# Fitting a nanobody to a bacterial DUF3037 protein

The starting design is a nanobody (VHH) lying across a largely helical face of its target, a bacterial DUF3037 domain-containing protein. All structures and binding effects here are a prediction model's guesses, presumably sensible but never measured.

Target sequence: MTYDYAVIRLVPRVDRGEFINVGVILSSSATGFLKTKIHVNEARVLAFDPKADLESMRATLNAIPLICEGGNLAGDLGKLPLRERFHWLTAPRSSSVQTSPVHSGRCRDLQLALDDVFAKMVL

Starting nanobody: QVQLQESGGGLVQAGGSLRLSCAASGSISSLDIMGWYRQAPGKLRELVAAITRRGLTLYADSVKGRFTISRDNAKNTVYLQMNSLKAEDTAVYYCNAFRFSGRRLYQYWGQGTQVTVSS

Modelled complex:
């Protein structure tokens, strides 16, 4: 199975562009798979930027799994097919929660692929 | 500009129940996700529960089975029913909401309501 993924980044100072990896979003539109894993080491984020707005960053991160579910959202975003929701999640933004560029891979088990990429890129 | 106003906080005995409400007002578009966060003294603000417009929920493990989030979309109001309250539930509870518009993500916070659980 072919999949796409992006790494979720916290960018406490958007103007400086420095970031910490905190999660992965992985999708396979052929199988209807769109899921995320997130882990934030708060001590590392605060050591990196003591003024980081962790409350707003964490709330934004908590929205990502809900956006992955898609059909349970209302409005234009909730109506988008899985591929378009993945593109929305991974689109470039000037915000403190961003993603890496999209990368592709192949696997036999999409959940295991998510777990593997998450362990390699975040943990 | 959207404004969130919490209500329903107060003092309650352990084992008791409390229901929080958060009403959105102002220049309101539809709010896509609403939720509750809490902050105890000396701790970071943490998720309690979140709910989408169509009822998908996310709960912190510490509150699963005791708390229920719900919303009334016509009133742009989110509720948190808190049962079997424990001393560790003592915190300021904050309402949070997101609105998605094109590629923009708008986030709003309430001012918080105190919940105190006594033995």
């Amino acid at each position: 199975m072919t999949y796409d993924y992006a790494v979720i980044r916290l960018v406490p100072r958007v103007d400086r562009g420095e970031f910490i990896n905190v999660g992965v979003i992985l999708s396979s539109s052929a199988t209807g798979f769109l899921k995320t894993k997130i882990h934030v080491n708060e001590a590392r984020v605060l050591a990196f930027d003591p003024k980081a707005d962790l409350e707003s960053m964490r709330a934004t991160l908590n929205a990502i799994p809900l956006i992955c579910e898609g059909g349970n959202l209302a409005g234009d975003l909730g109506k988008l097919p899985l591929r378009e929701r993945f593109h929305w999640l991974t689109a470039p933004r000037s915000s403190s929660v961003q993603t890496s560029p999209v990368h592709s891979g192949r696997c036999r088990d999409l959940q295991l692929a998510l777990d593997d990429v998450f362990a390699k890129m975040v943990l | 500009q959207v404004q969130l106003q919490e209500s329903g906080g107060g003092l309650v005995q352990a084992g008791g129940s409390l229901r929080l409400s958060c009403a959105a007002s102002g220049s309101i578009s539809s709010l896509d996700i609403m939720g509750w966060y809490r902050q105890a003294p000396g701790k970071l603000r943490e998720l309690v529960a979140a709910i989408t417009r169509r009822g998908l929920t996310l709960y912190a493990d510490s509150v699963k089975g005791r708390f229920t989030i719900s919303r009334d979309n016509a009133k742009n109001t989110v509720y948190l029913q808190m049962n079997s309250l424990k001393a560790e539930d003592t915190a300021v509870y904050y309402c949070n909401a997101f609105r998605f518009s094109g590629r923009r993500l708008y986030q709003y916070w309430g001012q918080g309501t105190q919940v105190t659980v006594s033995s």

Numbering is sequential along each chain, not an antibody scheme. Target residues are always labelled as such; all others belong to the binder.

Framework residues Y37, L44, R45 and W109 rest against target helices, with Y37 hydrogen-bonding to target N62 and W109 to target S56. I33 in CDR1 and T52 in CDR2 meet target L66 and L73. In CDR3, F98 covers target A59, T60 and A63, while F100 reaches target I67, L73, L77 and W88. Each mutant is made from, and compared with, the incumbent: the best design so far.

## CDR2 and CDR3 along the helical face

Problem: How does A50T, at the base of CDR2, fare?

Solution: Computed binding goes down sharply. A50 only grazes target L66, and with threonine the model finds no reliable pose. The position may lack room for a branched side chain, though so slight a contact cannot establish the cause.

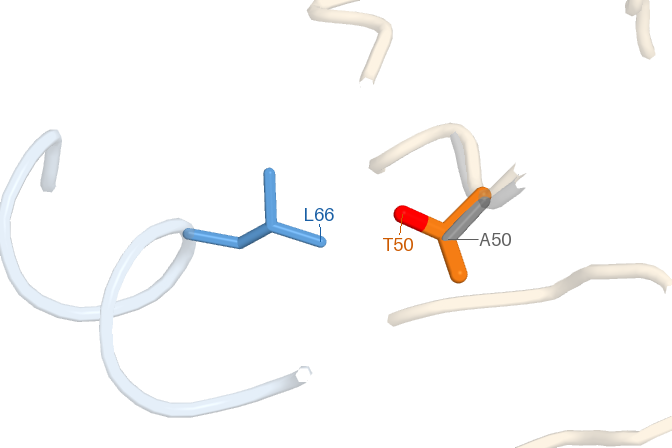
A50T overlaid on the earlier pose near target L66, with the old side chain gray, the new one orange and target residues blue. Only one of the repeated predictions is pictured each time, with dashes for its possible hydrogen bonds; the text counts only contacts that most of the models share.

Problem: What does L105I do in CDR3?

Solution: It outperforms the start in silico and becomes the incumbent. Leucine lies against target W88, whereas isoleucine meets both target W88 and R93. Branching nearer the backbone may suit the space beside the indole ring and arginine's hydrocarbon stem. Elsewhere, R103 gains target A91, while R54 loses target L73 and F98 loses target A63.

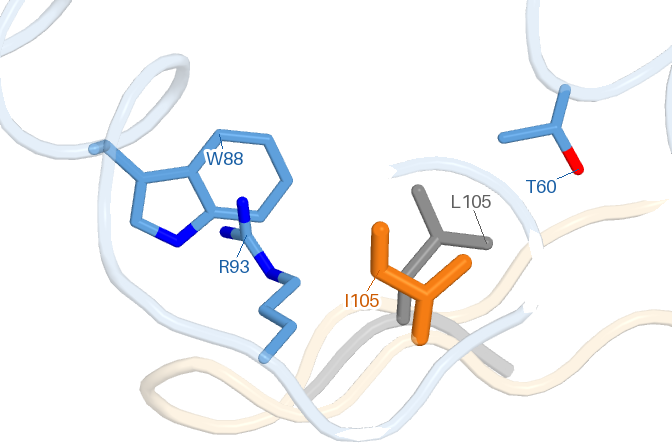
L105I beside target T60, W88 and R93.

Problem: What follows from N96D, at the foot of CDR3?

Solution: The mutant is far inferior by the score. N96 just brushes target A59, yet aspartate leaves no dependable complex. As the two side chains are similar in size, a poorly accommodated negative charge is a plausible cause.

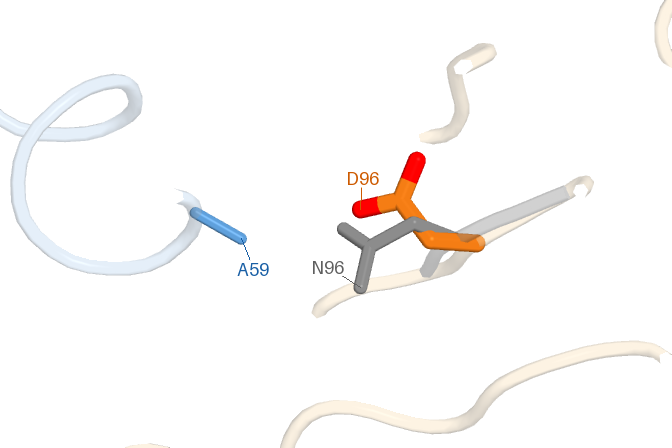
N96D overlaid on the earlier pose near target A59.

Problem: How does L56F/F98T, adding a ring in CDR2 and removing one in CDR3, compare?

Solution: It underperforms in silico. Position 56 keeps target L66 but trades target E69 for target N72. F98 rests on target A59 and T60, whereas threonine only skims the helix. F100, I105 and Q107 pick up contacts there, but Q107 loses its hydrogen bond to the backbone of target S56. Either mutation could contribute to the decline.

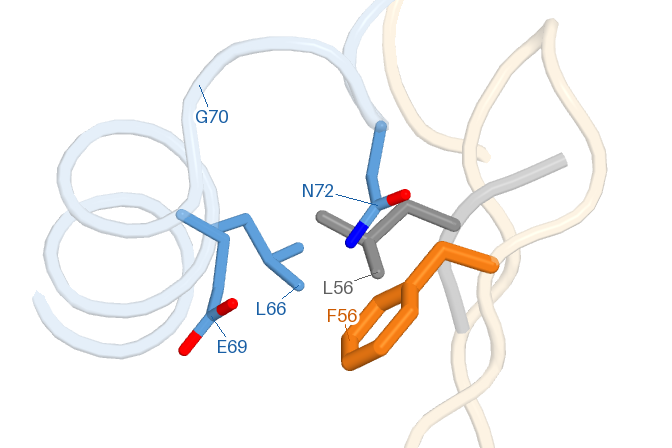
L56F among target L66, E69, G70 and N72.

Problem: Does R103K, exchanging positive side chains in CDR3, matter?

Solution: Computed binding is about unchanged, and the incumbent keeps R103. Both residues touch target A91 and hydrogen-bond through their own backbone to target R93. That bond needs no particular side chain, which probably explains the tolerance.

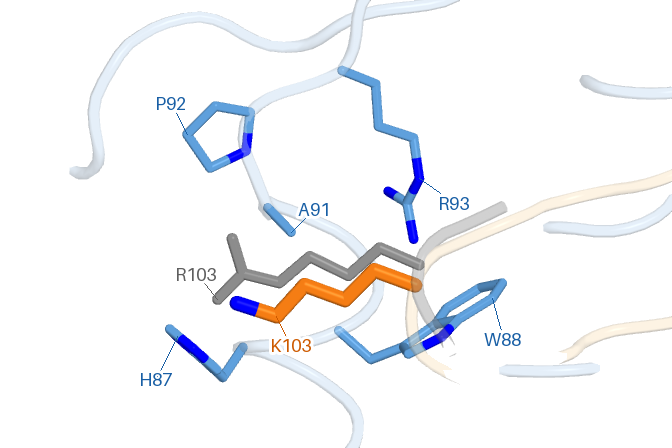
R103K near target W88, A91 and R93.

## The base of CDR3

Problem: What is the effect of F98P?

Solution: It underperforms badly in silico. In place of a ring lying on target A59 and T60, there is no trustworthy pose at all. Proline removes the aromatic surface and a backbone hydrogen-bond donor, so it may also distort the strand leading into the loop.

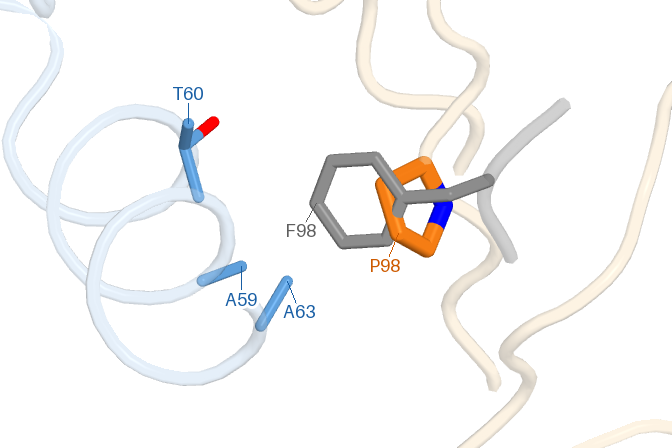
F98P overlaid on the earlier pose by target A59, T60 and A63.

Problem: What about F98S at the same position?

Solution: This mutant is inferior by the score, though less severely than with proline. Serine makes no lasting contact with the target. I105 and Q107 pick up target T60 and A59, respectively, but Q107 again loses its bond to the backbone of target S56. The neighbours apparently cannot replace the ring's nonpolar cover.

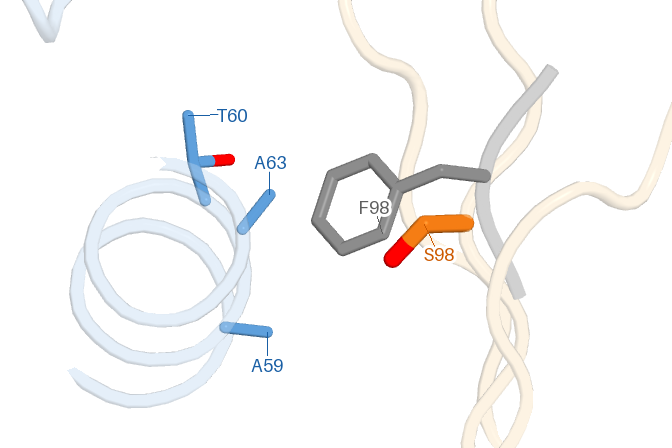
F98S opposite target A59, T60 and A63.

Problem: How does the aromatic mutation N96Y fare?

Solution: Computed binding goes down steeply. Asparagine's light touch on target A59 gives way to a complex the model cannot place with confidence. Tyrosine is uncharged, so bulk is the likelier difficulty here.

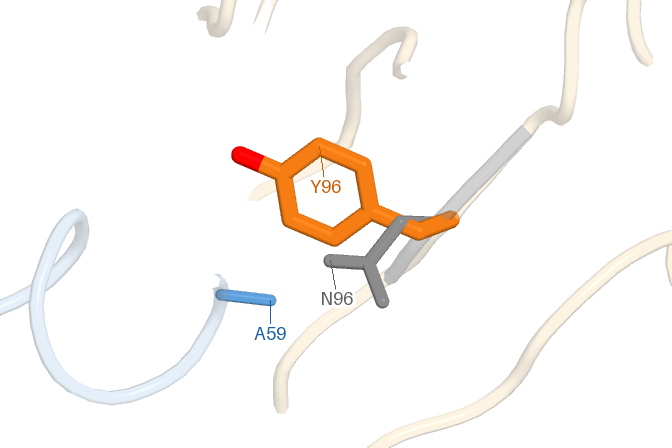
N96Y overlaid on the earlier pose beside target A59.

Problem: What happens with a positive charge, N96R?

Solution: By the score it is far inferior, and N96 stays. Again no credible pose emerges. With acidic, aromatic and basic replacements all faring poorly, the spot near target A59 seems to need something compact and neutral. Asparagine might also support the nanobody's own structure.

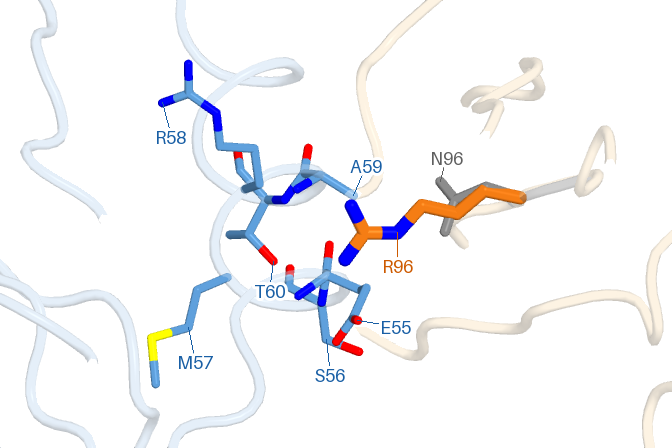
N96R overlaid on the earlier pose along target E55 to T60.

## CDR2 by the target loop, CDR3 by the helices

Problem: What does R53S, shortening a CDR2 side chain, do?

Solution: Computed binding goes up, and S53 joins I105 in the incumbent. Arginine leans on target A74, which serine hardly reaches. The contacts do not explain the gain; perhaps a long, charged side chain is costly to hold against a small nonpolar one.

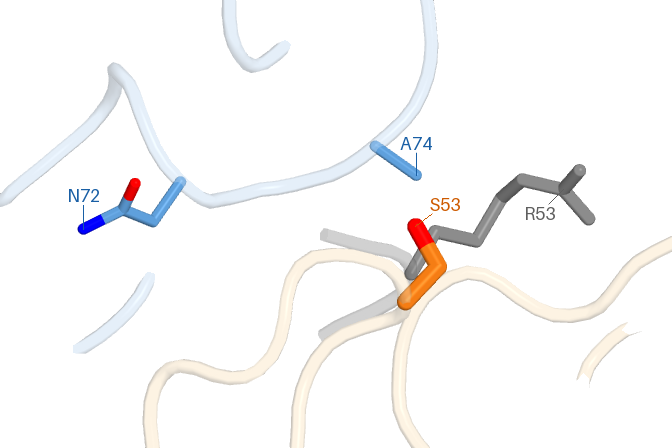
R53S beside target N72 and A74.

Problem: How does T52S/F98P, spanning CDR2 and CDR3, compare?

Solution: The pair underperforms heavily in silico. In the incumbent, T52 touches target L66 and L73 and hydrogen-bonds to the backbone of target N72; the mutant has no reliable pose. F98P is similarly damaging alone, so T52S cannot be judged.

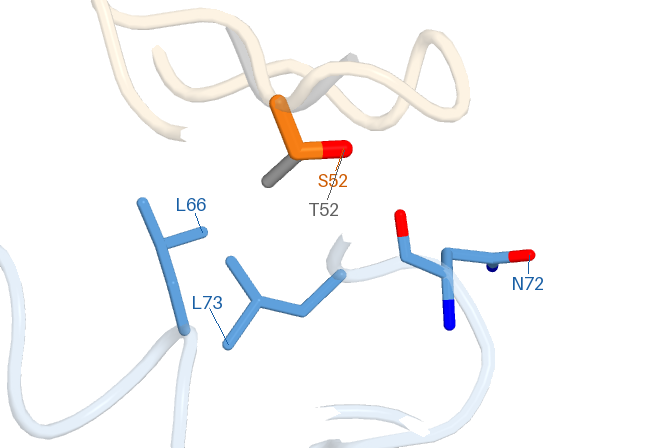
T52S overlaid on the earlier pose among target L66, N72 and L73.

Problem: What comes of I105R in CDR3?

Solution: It is far inferior by the score. Isoleucine nestles against target W88 and R93, but arginine yields no convincing complex. A longer, positive side chain may crowd this site and repel target R93.

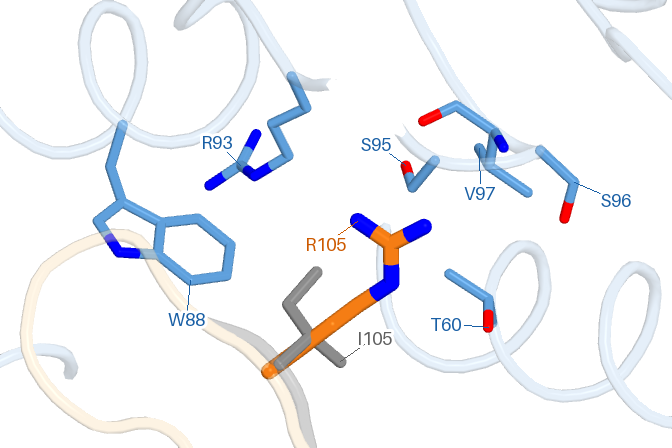
I105R overlaid on the earlier pose near target T60, W88 and R93.

Problem: How does S53M/F98Y, enlarging side chains in CDR2 and CDR3, fare?

Solution: Computed binding goes far down, with no dependable pose. Methionine replaces a serine that scarcely meets target A74, and tyrosine adds a hydroxyl to the ring on target A59 and T60. Burying that hydroxyl could be costly, but neither mutation is tested alone.

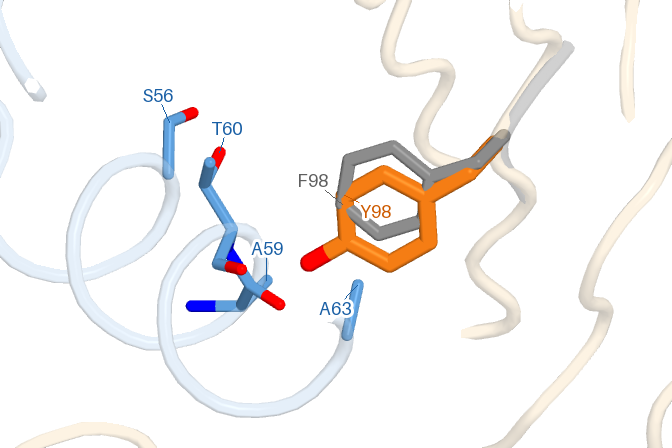
F98Y overlaid on the earlier pose by target S56, A59, T60 and A63.

Problem: What does trimming a carbon in CDR3 with I105V do?

Solution: The mutant roughly ties in silico, so I105 remains. Valine keeps target W88 but not target R93, and R54 stops resting on target N72. Touching target R93 is therefore unlikely to be the whole reason for isoleucine's advantage over leucine. The early branching it shares with valine may matter more.

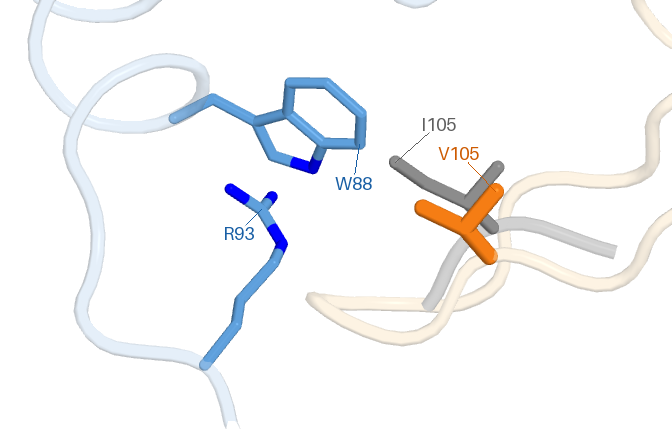
I105V beside target W88 and R93.

## The target loop and the neighbouring hydrophobic patch

Problem: What follows from D32E/L56R, in CDR1 and CDR2?

Solution: It is superior by the score, and both mutations enter the incumbent. D32 only brushes target L73 and A74, whereas the longer glutamate lies against target L73 and hydrogen-bonds to the backbone of target A74 and G75. R56 gives up leucine's contact with target L66, keeps target N72 and forms a salt bridge with target E69. R54 also gains a backbone-to-backbone bond with target N72. Both reach and complementary charge plausibly help, but their shares cannot be separated.

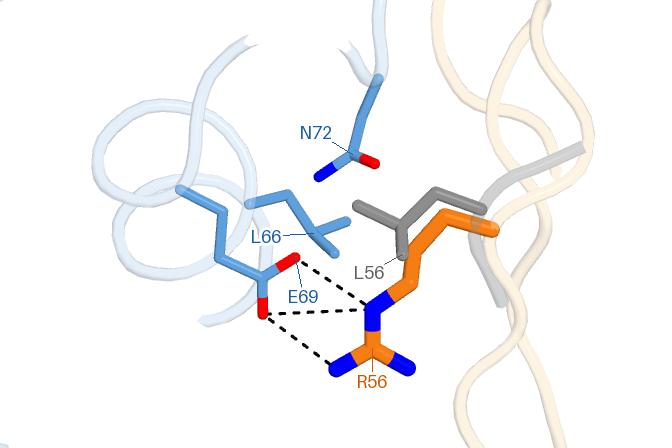
L56R near target L66, E69 and N72.

Problem: How does F100V/G102Y, relocating an aromatic ring within CDR3, compare?

Solution: Computed binding goes down. Valine retains target L77 and W88 but misses target I67 and L73. Tyrosine keeps glycine's backbone bond to target W88 without adding contacts, and I105 loses target R93. Thinner cover of the hydrophobic patch is a likely cause, although G102Y may contribute.

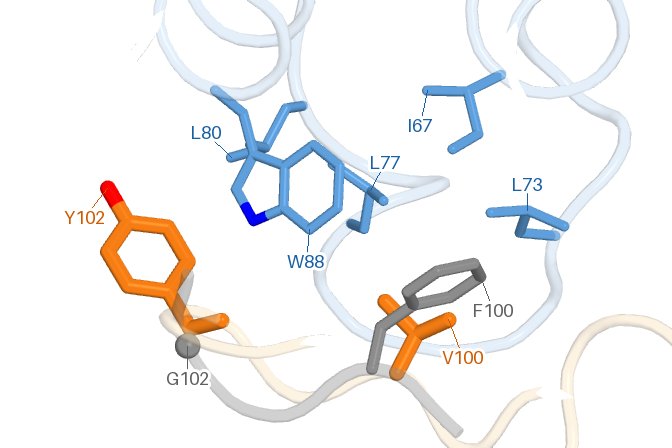
F100V/G102Y among target I67, L73, L77, L80 and W88.

Problem: What is the effect of R54G/F100L, in CDR2 and CDR3?

Solution: The mutant underperforms in silico. R54 lies along target N72, L73 and A74 and hydrogen-bonds to that loop's backbone, whereas glycine makes only glancing contact. Leucine keeps target I67 and W88 but loses target L73 and L77. I33 also loses target L73, while R56 adds packing against target E69. Both mutated sites shed contacts, so neither can take sole blame.

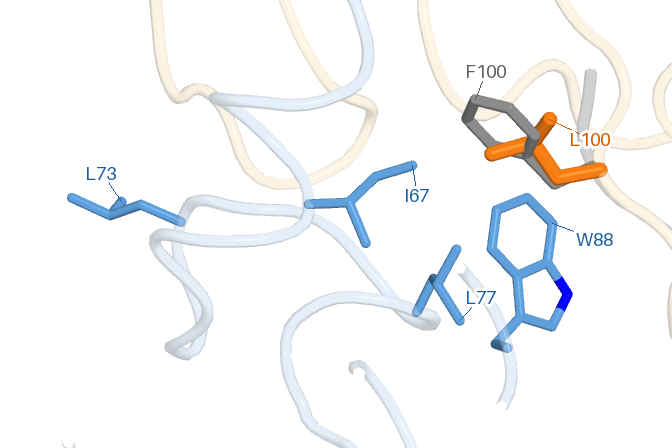
F100L among target I67, L73, L77 and W88.

Problem: What does E32Y/I105K do in CDR1 and CDR3?

Solution: By the score it is far inferior, and no reliable pose appears. Tyrosine removes the carboxylate suited to the backbone of target A74 and G75, while lysine brings positive charge toward target R93. The latter echoes I105R, but the pair does not isolate it.

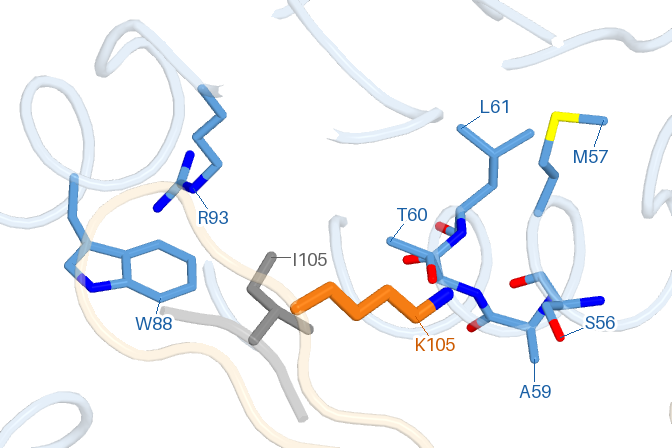
I105K overlaid on the earlier pose near target T60, W88 and R93.

## The whole interface

The best design carries D32E/R53S/L56R/I105, where I105 comes from the L105I mutation. It far outperforms the start in silico, with a confidently predicted interface.

Final nanobody: QVQLQESGGGLVQAGGSLRLSCAASGSISSLEIMGWYRQAPGKLRELVAAITSRGRTLYADSVKGRFTISRDNAKNTVYLQMNSLKAEDTAVYYCNAFRFSGRRIYQYWGQGTQVTVSS

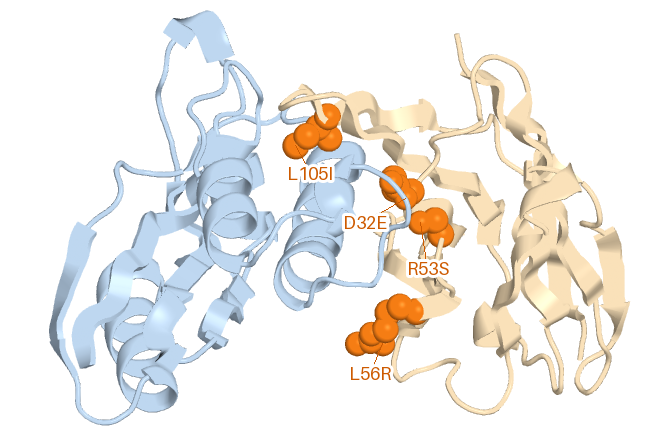
The final complex, with the target pale blue, the binder pale orange and side chains that differ from the start as orange spheres.

The predictions favor a nonpolar centre: phenylalanine at 98 over target A59 and T60, phenylalanine at 100 across target I67, L73, L77 and W88, and isoleucine or valine at 105 against target W88. I33, Y37, L44, R45, Q107 and W109 also carry the modelled interface, though no mutant tests them.

Around the target loop, they favor polar partners: glutamate at 32, threonine at 52 and arginine at 54 for its backbone, and arginine at 56 for nearby target E69. Serine suits 53 and, in the final model, hydrogen-bonds to the backbone of target A74. In CDR3, position 103 accepts arginine or lysine. The preferences at 32, 52, 54, 56 and 100 are less certain because they rest on paired mutations.

The predictions argue against positive charge at 105, small polar residues or proline at 98, threonine at 50, and charged or bulky residues at 96. A50 and N96 hardly meet the target, yet computed binding falls steeply with every replacement tried, so a position with little contact is not necessarily free to change.